Engineer: The target is a DUF469 family protein from Pseudomonas.

Target sequence: MLSSQIQELGFELNLGFKEDLSDEAIDAFLDAFLAEAMDANGLDYVGGDDFGLVCLANRGSVSEEQRATVEAWLKGRNELTTIEVSPLLDAWYPEKPINPAS

Starting minibinder sequence: SISAEEYFEALRALIFLNRLKRLVERLEEEGKPVTVEEFYREAGPMDDRQFEKFEPVLEALVERGYEEIIEILEEMMEELLRFLRQ

Structure prediction before any mutation:
Amino acid sequence: MLSSQIQELGFELNLGFKEDLSDEAIDAFLDAFLAEAMDANGLDYVGGDDFGLVCLANRGSVSEEQRATVEAWLKGRNELTTIEVSPLLDAWYPEKPINPAS
Amino acid sequence: SISAEEYFEALRALIFLNRLKRLVERLEEEGKPVTVEEFYREAGPMDDRQFEKFEPVLEALVERGYEEIIEILEEMMEELLRFLRQ
């Protein structure tokens, strides 16, 4: 029997920006991130400029392919000194383990 | 300092409010009314007891226009983000 508890997977981001970036450069980065990494890939972002959660806007789970795409996009940028991309986790109950059968 | 339970509850609320905002945006695009039943449907895996905490606020929200609902949801999300960062 499969788990009766439905999980919707996402992942966390922790970003460190170069110290010499202007507020305008950080804002431009965030606009590009939201358009090119999030919207273009069917993902939604909830958080601030240096920390947030990536999830779907609707019911469902973020895939490993989507997570890898976002990580690659971030690594291709030049504004960041730190890029921490978590493994997939339960977006609603991140303290719970991921169900093995899901 | 906040407890682990307060932290995770705030994260769930944040995700829920974001989904409500996306729902209202879609309803506006389609010209459909915003209702509490629609909000409940978007609760995802949230348990009923946590949803019940939002219900009075949701009942007040559905009487407003789309843009005002979105602004209120965004303000609530900003407050949660400040709470999570303290």

Analyst: All the structures and binding outcomes here are computed predictions, and none is a measurement.

Engineer: What does the swap F8R do in the binder's first helix?

Analyst: It underperforms the starting design in silico and is dropped. Binder F8 rests against target P94 and E95, whereas arginine only grazes P94 and P97. Binder R85 gains a salt bridge to target D49, but losing the ring's close fit may cost more.

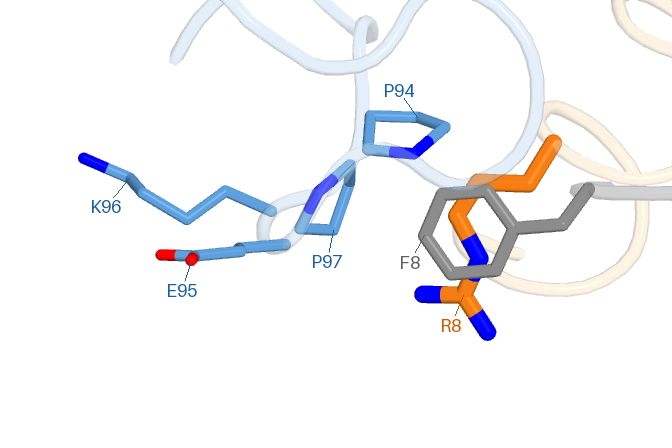
F8R beside target P94, E95 and P97, with the old side chain gray, the new one orange and target residues blue. Each close-up shows one of several predicted models, with close polar atoms joined by dashes; the text counts only contacts that most of the models share.

Engineer: And G44L, in the loop after the second helix?

Analyst: It comes out about level, so the starting design remains the current lead. The glycine skims target E8, R59 and W92, while leucine meets target L2. The binder shifts, and its F16 leaves target W92 as its F8 and L11 reach A91, so gains and losses may cancel.

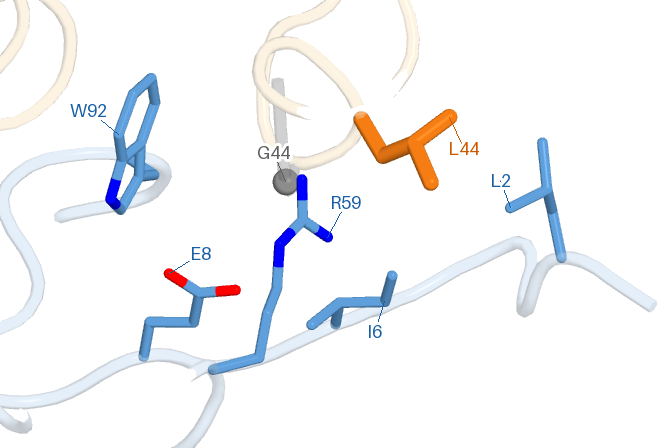
G44L with target L2, E8, R59 and W92.

Engineer: What about R12V+L14F+R85Q, in the first and fourth helices?

Analyst: That step underperforms by a wide margin in silico. In the current lead, binder R12 lies against target W92 and Y93 and pairs with E95, L14 meets target V46, and R85 brushes target G48 and D49. The variant cannot be placed reliably on the target, so its contacts are unknown, and no single swap can be blamed.

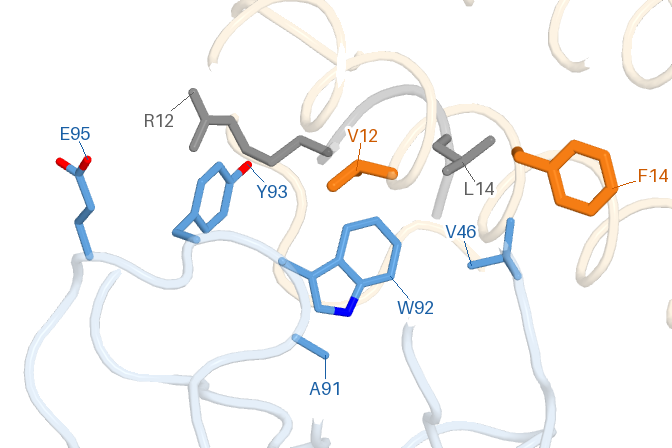
R12V and L14F with target V46, W92, Y93 and E95.

Engineer: How does A43D fare, at the end of the second helix?

Analyst: It roughly ties with the current lead and is not kept. Alanine has only a glancing contact with target W92, and aspartate finds no lasting partner. The pose moves, bringing binder Y7 to target E12 but taking binder I15 off W92.

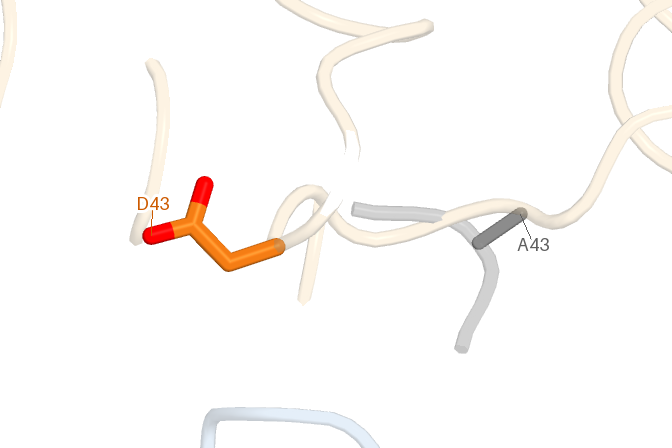
A43D, with the old binder laid onto the new pose and no target residue near enough to draw.

Engineer: What happens with R12Y alone?

Analyst: In silico, it underperforms. The neutral tyrosine touches target A91, giving up arginine's contacts with W92 and Y93 and its salt bridge to E95. As the binder shifts, its I15 and F16 also leave W92, which suggests that uncovering this tryptophan is costly.

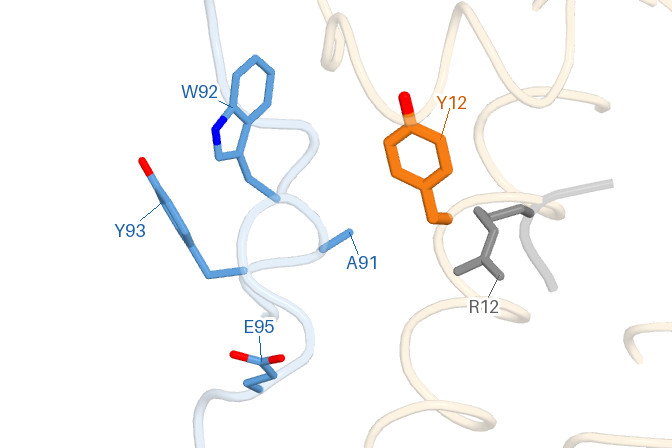
R12Y with target A91, W92, Y93 and E95.

Engineer: And F16P+R41S+P45L, spread over the first two helices and the following loop?

Analyst: This underperforms badly in silico. Originally, binder F16 and P45 both touch target W92, P45 also meets target E8, and the backbone of R41 hydrogen-bonds to target R59. The variant has no dependable pose. Proline may disrupt the first helix, since it lacks a backbone amide hydrogen, but this step does not isolate it.

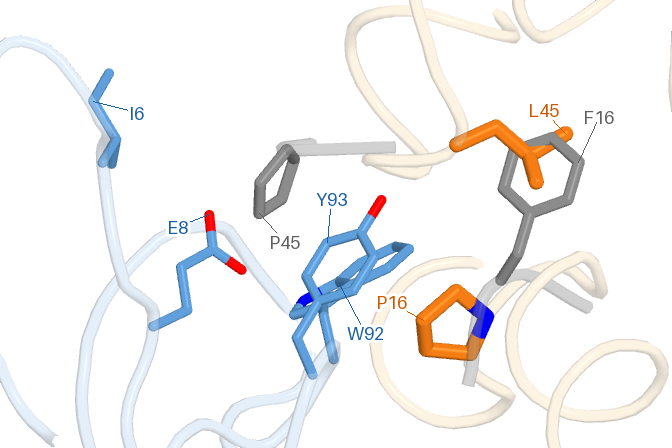
P45L and F16P, with the variant laid onto the earlier design's pose, near target I6, E8, W92 and Y93.

Engineer: What does L81M do in the fourth helix?

Analyst: It underperforms the current lead in silico. Leucine sits against target G47, while methionine holds no steady contact, and binder R26 loses its hydrogen bond to target N58. Glycine leaves the strand's backbone exposed, and branched leucine may cover it better than flexible methionine.

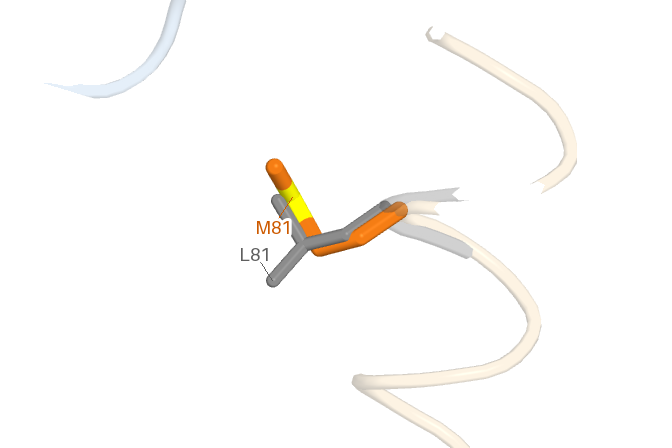
L81M, with the old binder laid onto the new pose and no target residue within drawing range.

Engineer: How about R12K?

Analyst: The prediction is about unchanged, and arginine stays. Lysine keeps the positive charge and the contact with target W92, but loses those with Y93 and E95. The shifted pose brings binder F8 and L11 onto target A91, which may compensate. The salt bridge from position 12 therefore looks dispensable.

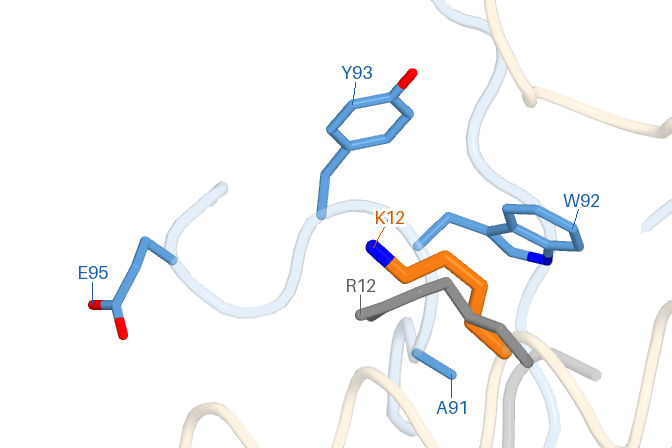
R12K with target A91, W92, Y93 and E95.

Engineer: What comes of I15L, midway along the first helix?

Analyst: It outperforms the starting design by a large margin in silico and becomes the current lead. Isoleucine contacts target L53 and W92. Leucine keeps both and also reaches C55 and A91. The two side chains are the same size, but leucine branches one carbon farther from the backbone, which probably fits this hydrophobic patch between strand and loop more fully. It also generally suits helices better.

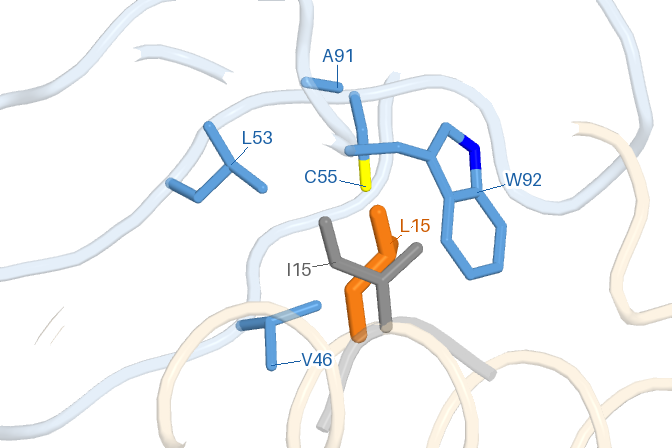
I15L with target V46, L53, C55, A91 and W92.

Engineer: With L15 in place, what does F8R+L11M+N18H do along that helix?

Analyst: The combination outperforms the current lead in silico, and all three swaps carry forward. Binder R8 trades the ring's packing for a salt bridge to target E95. M11 settles against target G52, where leucine only grazed E12. H18 keeps asparagine's hydrogen bond to target D44 and contact with V46, and adds packing against D44. Elsewhere, binder R12 loses its packing against target W92.

No swap can take sole credit. F8R alone underperforms in the starting design, where that salt bridge is absent, so it may either depend on context or be carried by the others.

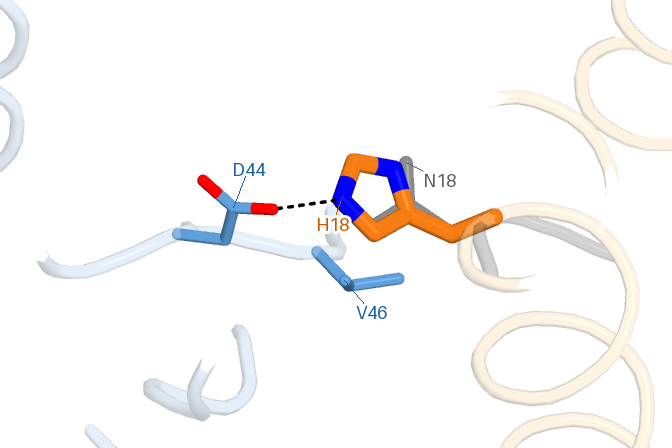
N18H with target D44 and V46.

Engineer: What does R12A do on this background?

Analyst: It underperforms in silico and is discarded. Here arginine hydrogen-bonds to the backbone of target W92 and leans on Y93. Alanine touches both, but its methyl group cannot make that bond, and binder L15 slips off target C55. A longer side chain reaching W92 may help seat the helix.

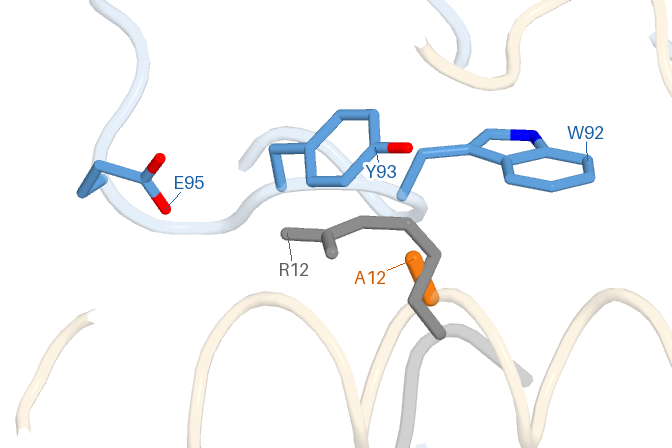
R12A with target W92, Y93 and E95.

Engineer: And D48I, in the third helix?

Analyst: That swap underperforms heavily in silico. Neither side chain has a stable target contact, so local contacts do not explain it. Binder R8 switches from target E95 to E12, and binder R19 lets go of target N58, which points to an indirect effect.

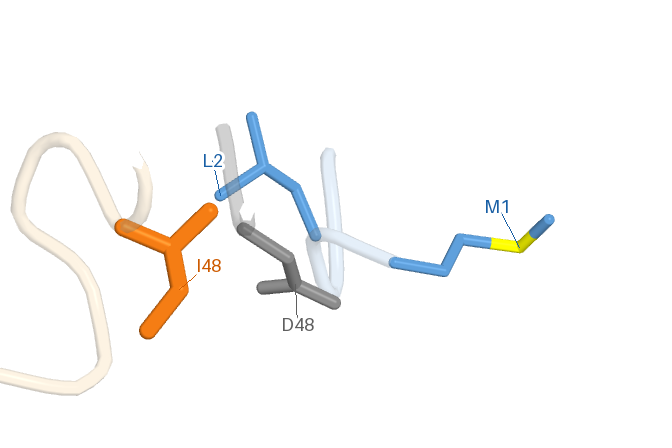
D48I with target M1 and L2.

Engineer: How does L14Y+F16Y+L81A compare?

Analyst: In silico, it greatly underperforms the current lead. The tyrosines at 14 and 16 retain the contacts with target V46 and W92 respectively, but A81 no longer reaches target G47. Binder L15 also loses target L53. Bulkier neighbours might disturb L15, or the short alanine might loosen the fourth helix, and this step cannot separate the two.

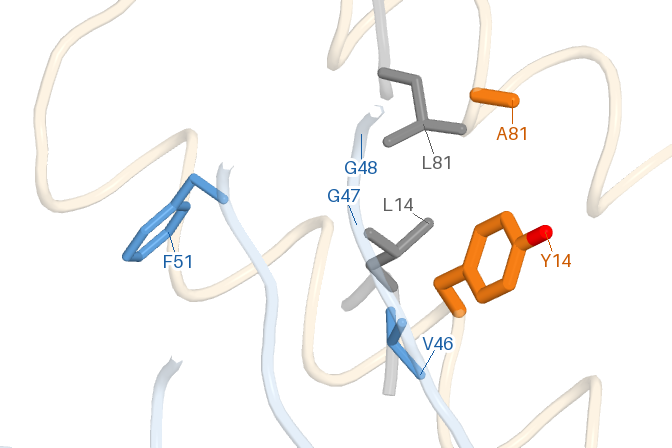
L14Y and L81A with target V46, G47, G48 and F51.

Engineer: What about D47E, in the loop before the third helix?

Analyst: It performs on a par with the current lead, which keeps aspartate. Both residues hydrogen-bond to target Y93 through their own backbone, which may be why side-chain length matters little. Glutamate adds some packing against Y93 without a clear predicted benefit.

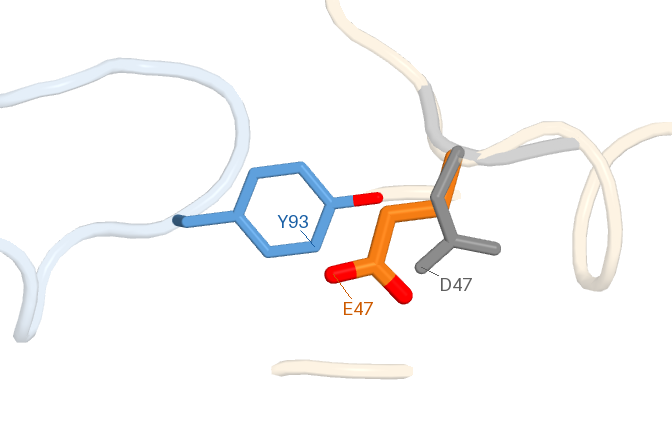
D47E with target Y93.

Engineer: What is the result for L14Q?

Analyst: Glutamine underperforms leucine in silico. Leucine nestles against target V46, while glutamine hardly reaches it, and binder L15 loses target C55. A polar amide is probably a poor partner for valine's hydrocarbon side chain.

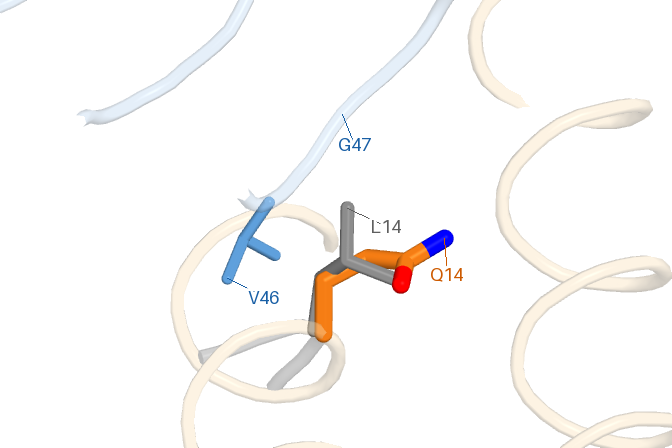
L14Q with target V46 and G47.

Engineer: And R12W?

Analyst: It is about even with the current lead and is not adopted. Tryptophan lies against target W92 and Y93, and hydrogen-bonds to Y93 in place of arginine's bond to the W92 backbone. Meanwhile, binder R8 loses its salt bridge to target E95 and binder M46 leaves W92, possibly offsetting the gains.

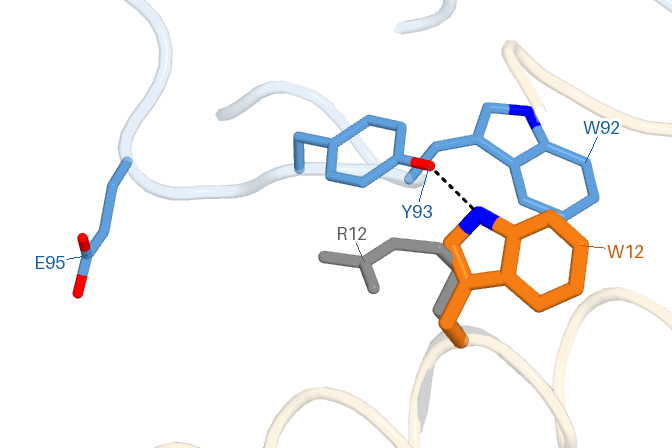
R12W with target W92, Y93 and E95.

Engineer: Which design is best overall?

Analyst: The one carrying F8R+L11M+I15L+N18H. It far outperforms the start in silico, and its interface is predicted with confidence.

Final sequence: SISAEEYREAMRALLFLHRLKRLVERLEEEGKPVTVEEFYREAGPMDDRQFEKFEPVLEALVERGYEEIIEILEEMMEELLRFLRQ

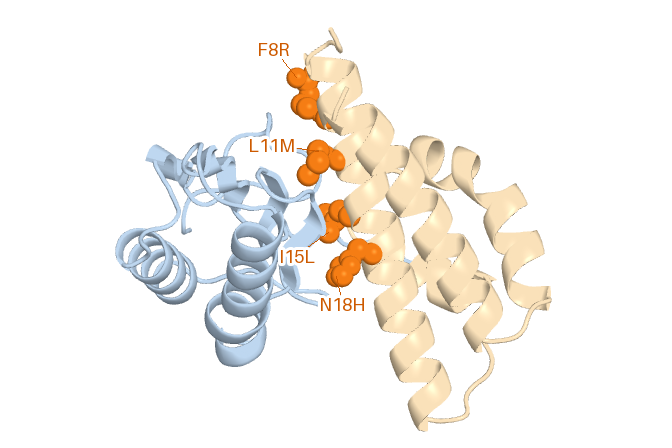
The whole final complex, with the target pale blue, the binder pale orange and side chains that differ from the start as orange spheres.

Engineer: So what does this target want from a binder?

Analyst: The predictions favor a helix with a well-fitted hydrophobic centre. The clearest preference is leucine at binder position 15, against target L53, C55, A91 and W92. Beside it, nonpolar L14 covers target V46 and aromatic F16 meets W92. On the fourth helix, L81 suits target G47 better than methionine does.

Polar contacts surround that centre. Binder R8, R19 and R22 pair with the target's acidic E95, E8 and D44 respectively, and binder H18 also bonds to D44. R8, H18 and M11, which meets target G52, are supported only as a group, while R19 and R22 are never varied.

The target's W92 and Y93 are also held by the binder's loop at 45 to 47 and by position 12, which seems to need a long side chain that reaches W92. Lysine and tryptophan each match arginine in the design where they are tried, while alanine and tyrosine fall short.

The predictions argue against glutamine at binder position 14, against combinations that put proline in the first helix or an aromatic ring at 14, and against isoleucine at 48, even though that position has no steady contact with the target.